# Designing a minibinder for SpoVG

The target is the bacterial putative septation protein SpoVG.

Target sequence: MLPITEVRIHLLPISKTNLRAYASITISGCFVVHGLRVLQGEHGLFVGMPRRKRESTPSQDIAHPINTETRQQIESMVIDAFTEAMAQRPMQPVEHDRNPPGHED

Starting binder sequence: SNYENEKAFALNMKKGVSEKDLEKLRKEVEKQIKSKKDIDFIMNAVVKSLKKMKRLGEEGYDDMYVFFDSKRKEVEIYGSDDDSQSYFEYKMQ

Predicted structure:
Amino acid sequence: MLPITEVRIHLLPISKTNLRAYASITISGCFVVHGLRVLQGEHGLFVGMPRRKRESTPSQDIAHPINTETRQQIESMVIDAFTEAMAQRPMQPVEHDRNPPGHED
Amino acid sequence: SNYENEKAFALNMKKGVSEKDLEKLRKEVEKQIKSKKDIDFIMNAVVKSLKKMKRLGEEGYDDMYVFFDSKRKEVEIYGSDDDSQSYFEYKMQ
Repeated sequence: MLPITEVRIHLLPISKTNLRAYASITISGCFVVHGLRVLQGEHGLFVGMPRRKRESTPSQDIAHPINTETRQQIESMVIDAFTEAMAQRPMQPVEHDRNPPGHED
Repeated sequence: SNYENEKAFALNMKKGVSEKDLEKLRKEVEKQIKSKKDIDFIMNAVVKSLKKMKRLGEEGYDDMYVFFDSKRKEVEIYGSDDDSQSYFEYKMQ
């Protein structure tokens, strides 16, 4: 079991894709992994691991669990934190390039 | 609430953003942090820089997400497409 001491959620302001949030996990209060993704799949939410873009090949995870128990732990903790963040979401405005910004010429 | 101090921006980059362009943005943000600019100034500069960028080739990121947290004094920048992401984090202090 990974000693995850904090999960941070960054809710996306508007989602036109299946991406719902970015997340980070802090391990033992001293090591952080950023760039986890809360994704909407056909059968519910799941968590993608941080990935690096590659020019000629499929993208590759840069940090990931290597066993099923740890993967399930991370996924459940991140999804639980996401659900809690959605329930507590502030009504603060956010800015989008896609909202009619006066539609640049 | 836990999210009162966070501002978030989502920008669709009609022409994409390359890793080289993101590296230029990273260096600019670091320069402004070293100059002790406040988070609102950095926020405006990041958004302005992203709006000027253009897609370079097929591997540019189509969407940019920026999260500013004034309590933690942090800026996090993500470039995203269907399959991948790029990530930068900066601390103000």

Every structure and binding effect described here is inferred by computation, not measured.

## The outer loops and the central sheet

Problem: With Y to S at position 3 and E to A at position 28, would the starting binder hold the target more firmly?

Solution: No, it is predicted to hold less firmly, so the start remains the parent sequence, our best so far. Binder Y3 rests against target A85 from a loop, while E28, in the binder's helix, has no lasting contact. Losing the ring may be the cost, but the mutant cannot be placed reliably.

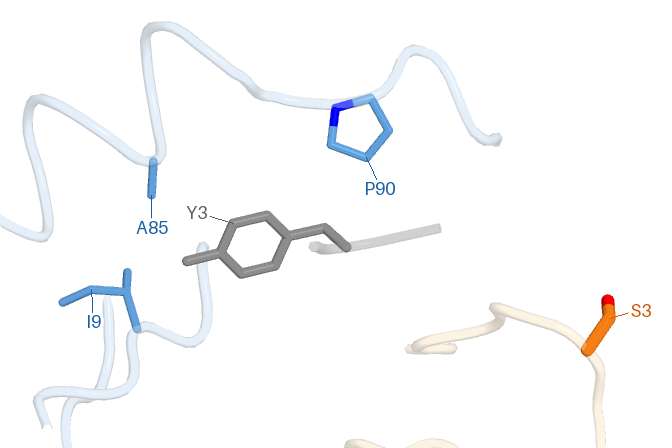
Y to S at position 3, overlaid on the parent's pose, with the old side chain gray, the new one orange, and target I9, A85 and P90 blue. Only one of the repeated predictions is pictured each time, with dashes for its possible hydrogen bonds; a bond that most other predictions lack is treated as absent in the text.

Problem: What do A to G at position 10, D to L at position 81 and Y to A at position 87 do to the strength of the complex?

Solution: They greatly weaken the modelled complex, leaving its arrangement uncertain. Binder A10 only grazes the target, but D81 forms a salt bridge with target K53, and Y87 both packs against and hydrogen-bonds to target H34. Leucine lacks the charge and alanine the ring, so either loss could matter.

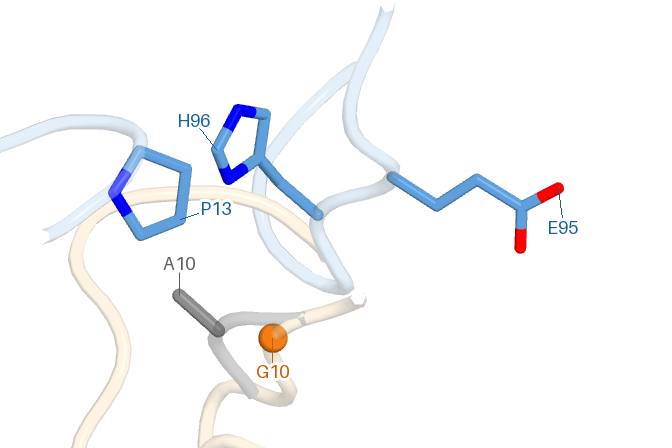
A to G at position 10, overlaid on the parent's pose, near target P13, E95 and H96.

Problem: Does E to S at position 59 enhance binding?

Solution: No, it probably reduces predicted binding. Serine removes a negative loop charge near target E55, which sounds helpful. Yet hydrogen bonds vanish elsewhere, from binder S80 to target Y22 and between the backbones of binder Q85 and target R51, perhaps outweighing the relief.

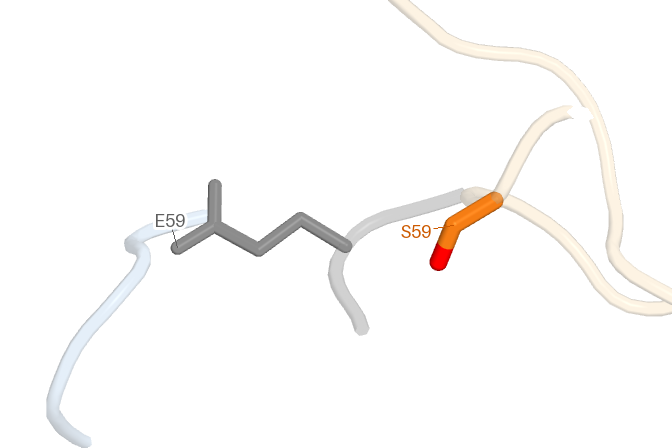
E to S at position 59, with the parent overlaid on the new pose and no target residue close enough to draw.

Problem: Can you tell whether F to S at position 67, E to I at position 76 and S to D at position 80 give the target a stronger partner?

Solution: The predicted partner is far weaker, with no dependable placement. In the parent's sheet, F67 lies against target H10 and Y22, while E76 hydrogen-bonds to that histidine and S80 to that tyrosine. Stripping a ring and a polar partner from this patch plausibly hurts, though no single mutation is isolated.

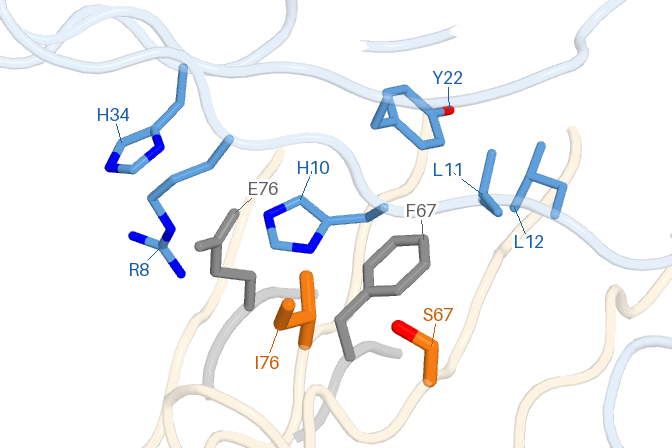
E to I at position 76 and F to S at position 67, with target residues including H10 and Y22.

Problem: What consequence do Y to Q at position 78 and S to W at position 80 have for binding?

Solution: Computed binding becomes much weaker, and the docking is unclear. Both strand positions originally engage target Y22. Glutamine gives up aromatic packing, and tryptophan may be too bulky where serine made a hydrogen bond.

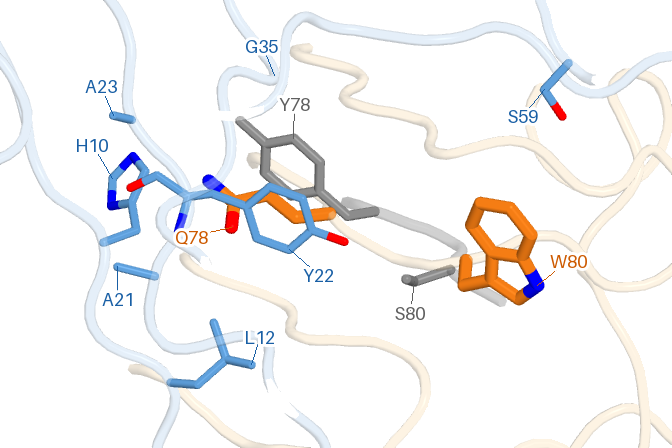
Y to Q at position 78 and S to W at position 80, overlaid on the parent's pose, near target H10, Y22 and G35.

Problem: Given A to F at position 10 and F to Q at position 67, would the binder grip more firmly?

Solution: No, far less firmly in the prediction, which settles on no trustworthy arrangement. A new ring at a marginal position on the binder's first strand apparently cannot replace the one lying against target H10 and Y22.

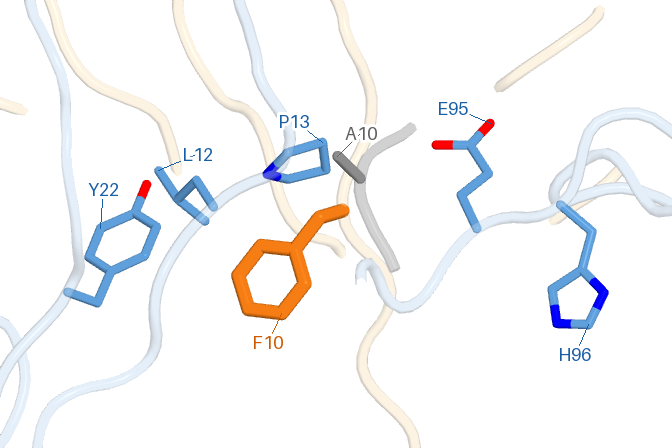
A to F at position 10, with target residues including P13, E95 and H96.

## Around target H34 and Y22

Problem: What does E to F at position 89 do to the strength of the complex?

Solution: It strengthens the modelled complex, and this mutant becomes the parent sequence. On the binder's fourth strand, a hydrogen bond to target H34 gives way to packing, suggesting that this histidine suits an aromatic neighbour. Elsewhere, binder N2 and Y3 gain contacts with target R8, and binder V47 with target P100.

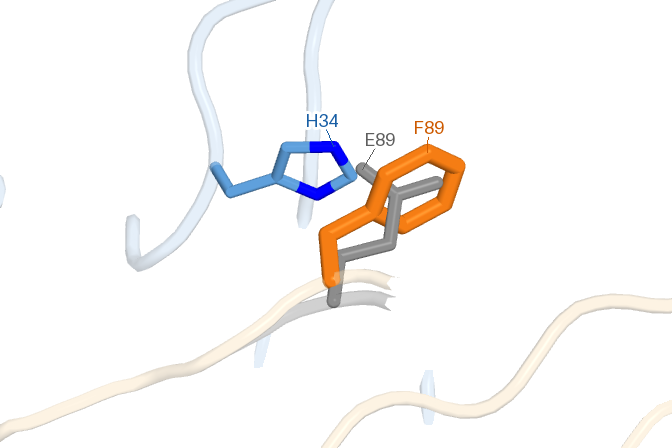
E to F at position 89, beside target H34.

Problem: Does the mutant with E to T at position 76, Y to I at position 78 and D to N at position 83 enhance binding?

Solution: No, it reduces predicted binding. Binder T76 still touches target H10 but lacks glutamate's hydrogen bonds to H10 and H34. Binder I78 keeps target Y22 but loses G35, and loop position 83 makes little contact either way. The binder shifts, and the shorter strand side chains may lack the necessary reach.

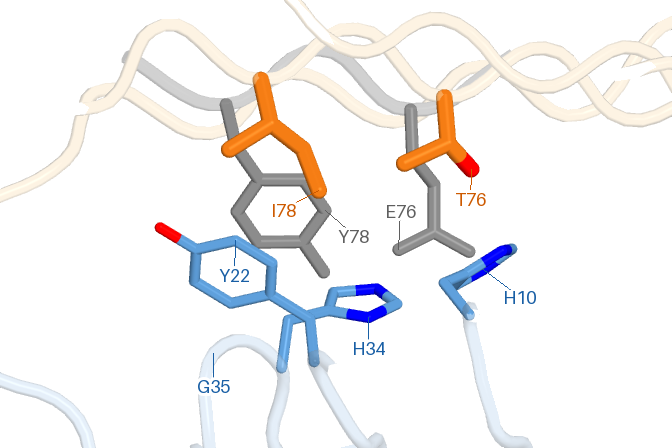
E to T at position 76 and Y to I at position 78, with target H10, Y22, H34 and G35.

Problem: Could you work out whether Y to F at position 3, S to A at position 80 and Q to G at position 85 make a stronger partner?

Solution: They make a far weaker one, by prediction. Binder F3 moves onto target L11, R89 and P90, losing tyrosine's hydrogen bond to the target I9 backbone. The other mutations remove hydrogen bonds to target Y22 and the G35 backbone. These polar losses may add up.

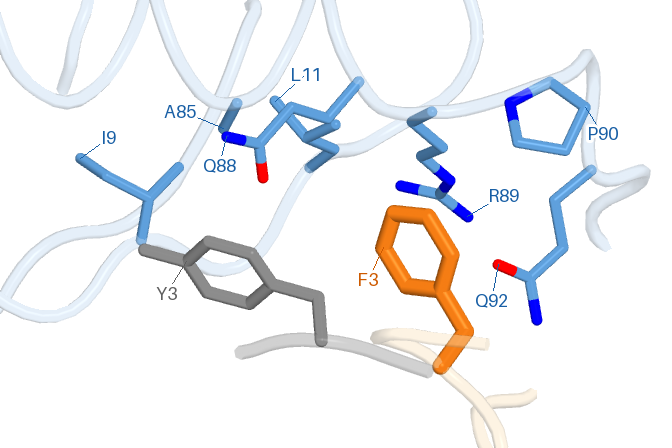
Y to F at position 3, with target residues including I9, L11, A85, R89 and P90.

## The target's K16 loop and its neighbours

Problem: What consequence do N to D at position 12 and D to E at position 82 have for binding?

Solution: Predicted binding becomes stronger, and both mutations enter the parent sequence. Neither position had a steady contact before. Now binder D12 forms a salt bridge with target K16, and the longer E82 reaches target T17. The binder also shifts, pairing its E58 with target R52, so better charge matching may contribute.

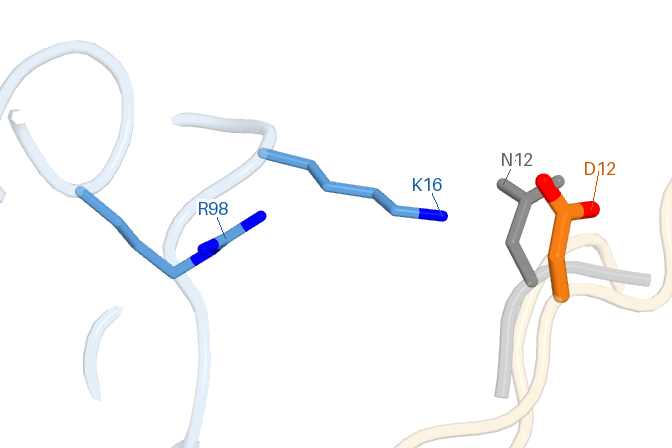
N to D at position 12, with target K16 and R98.

Problem: With D to N at position 63, S to D at position 80 and Q to G at position 85, would the binder hold on more firmly?

Solution: Yes, it is predicted to, and all three join the parent sequence. Binder N63 hydrogen-bonds to target K16 in place of a salt bridge, D80 adds packing to the hydrogen bond with target Y22, and G85 gives up hydrogen bonds to target R37. Binder Y87 also gains target Y22, and binder R72 pairs with target E6, possibly repaying those losses. Notice that D80 and G85 each appeared in a losing mutant: a combination's result is no verdict on each member.

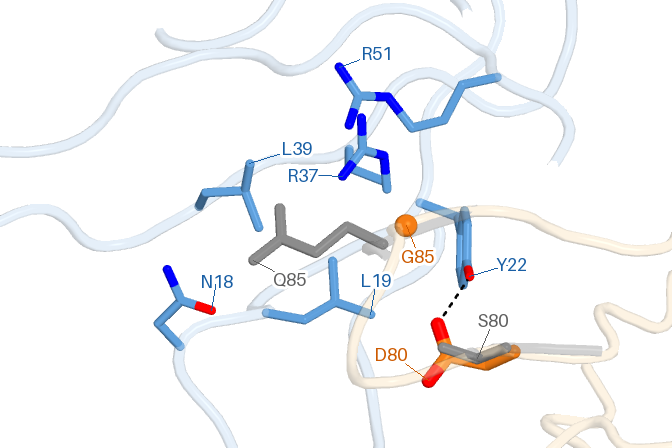
Q to G at position 85 and S to D at position 80, with target residues including Y22, R37 and R51.

## Across the sheet and out to the helix

Problem: What do E to Q at position 6, D to Y at position 80 and F to L at position 89 do to the complex?

Solution: They are predicted to weaken it greatly. Binder Q6 keeps its hold on target H10 and adds a hydrogen bond to the I9 backbone. However, binder Y80 leaves target Y22 for T17 and L19, and L89 loses target H34. The shifted binder also loses its salt bridge to target K16, and these departures likely outweigh the gain.

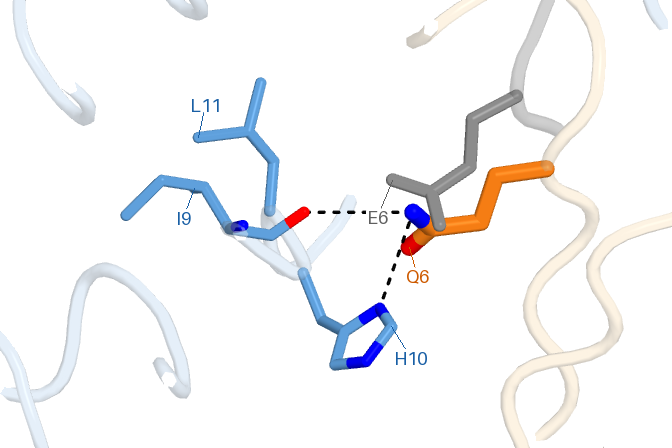
E to Q at position 6, with target I9, H10 and L11.

Problem: Does E to W at position 28 enhance binding?

Solution: No, it sharply reduces computed binding. Neither residue at this helix position steadily touches the target. The binder shifts and its S86 loses target R52, but the contacts do not explain so large a drop.

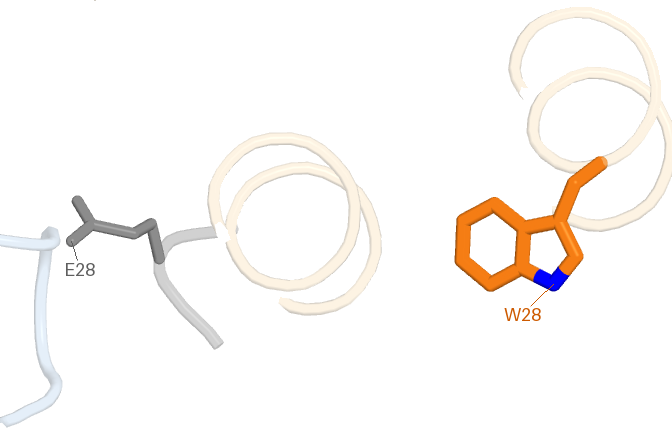
E to W at position 28, with the parent overlaid on the new pose and no target residue within drawing range.

Problem: Can you judge whether G to W at position 85 gives the target a stronger partner?

Solution: The expected partner is far weaker. Glycine only brushes target R37 and R51, whereas tryptophan contacts target Y22, H34, G35 and P50. But binder Y87 already covers that patch in the parent, so the rings may compete. The binder moves, and its D12 loses target K16. A residue can gain contacts while the whole interface suffers.

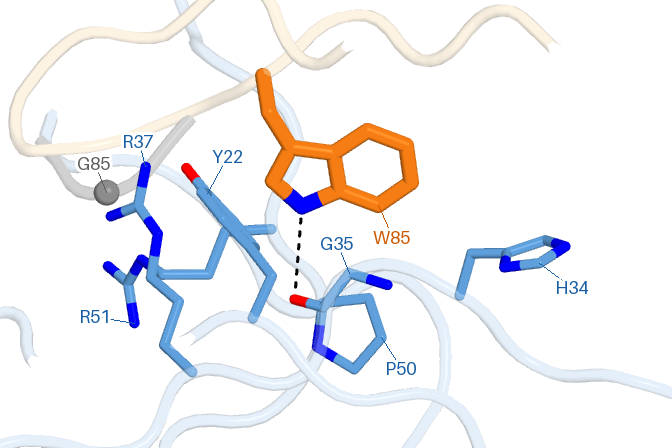
G to W at position 85, with the parent overlaid on the new pose, near target Y22, H34, G35 and P50.

Problem: What follows for binding from K to L at position 7, Y to F at position 61 and D to M at position 80?

Solution: Predicted binding becomes much weaker, with no reliable docking. Binder K7 has no steady contact and Y61 only skims target R52. Suspicion therefore falls on methionine, which cannot reproduce aspartate's hydrogen bond to target Y22, although it is not tested alone.

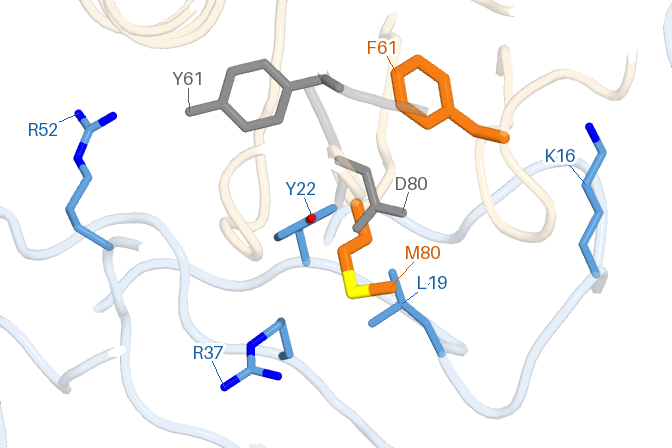
D to M at position 80 and Y to F at position 61, overlaid on the parent's pose, near target Y22 and R52.

Problem: With A to F at position 8, Y to M at position 65 and S to N at position 84, would the grip be firmer?

Solution: No, the modelled grip is far looser. Binder position 8 leaves target P13 for H10 and Y22, and position 65 leaves target L12 and P13 for Y22. Position 84 trades backbone hydrogen bonds with target R51 and S59 for contact with K53. The binder shifts and loses salt bridges to target K16 and E6, suggesting a broadly disturbed fit.

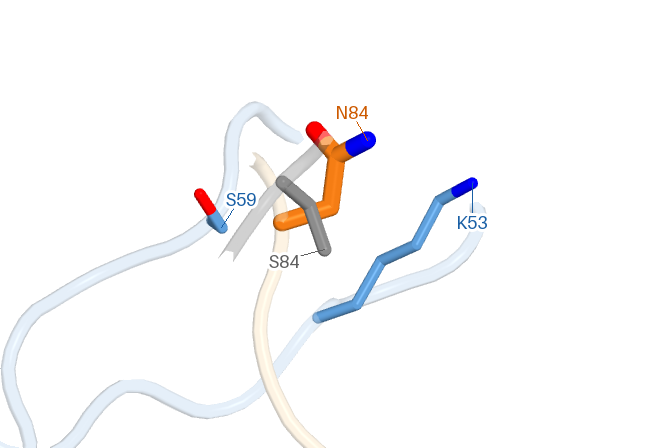
S to N at position 84, with target K53 and S59.

Problem: What does A to S at position 8 do to the strength of the complex?

Solution: Nothing notable in the prediction, so the parent sequence keeps alanine. Serine sits against target P13 just as alanine does, although binder Y78 loses target H10. Either small side chain seems to fit.

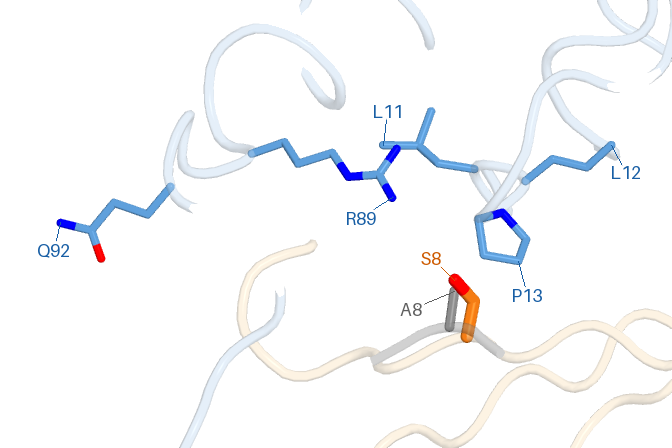
A to S at position 8, with target residues including L11, L12 and P13.

## The whole interface

The best design overall is: SNYENEKAFALDMKKGVSEKDLEKLRKEVEKQIKSKKDIDFIMNAVVKSLKKMKRLGEEGYDNMYVFFDSKRKEVEIYGDDEDSGSYFFYKMQ

It carries D12, N63, D80, E82, G85 and F89, and is predicted to bind far better than the start, through a confidently modelled interface.

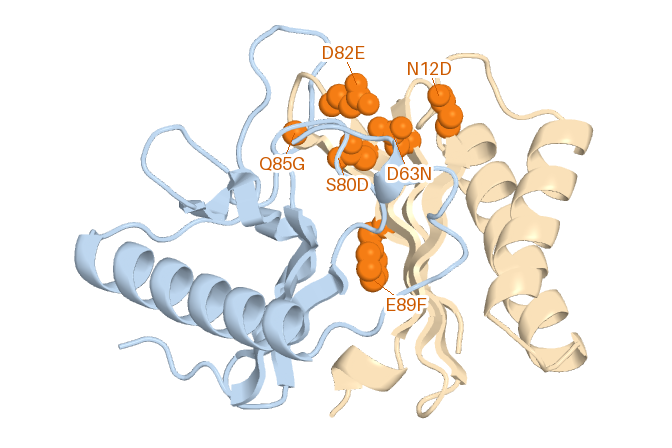
The final complex, with the target pale blue, the binder pale orange and side chains that differ from the start as orange spheres.

What does SpoVG want from a binder? The predictions favor an aromatic sheet face: binder Y65 on target L12 and P13, F67 on target H10, Y78 on target H10 and Y22, Y87 across target Y22, H34, G35 and P50, and F89 on target H34. Of these, only F89 is tested by a single mutation. At the edge, binder Y3 rests on target I9 and A85.

They also favor polar partners around those rings. Binder E6 and E76 hydrogen-bond to target H10, and a short polar residue at position 80 bonds to target Y22. Acidic binder residues meet basic target ones, D12 with K16, E58 with R52, and E74 and E76 with R8, while binder R72 pairs with target E6.

The predictions lean toward a small residue at binder position 8, and away from tryptophan at 28 or 85. Judging from combined mutations, they also discourage bulky side chains at 80 and removing the sheet's aromatic rings.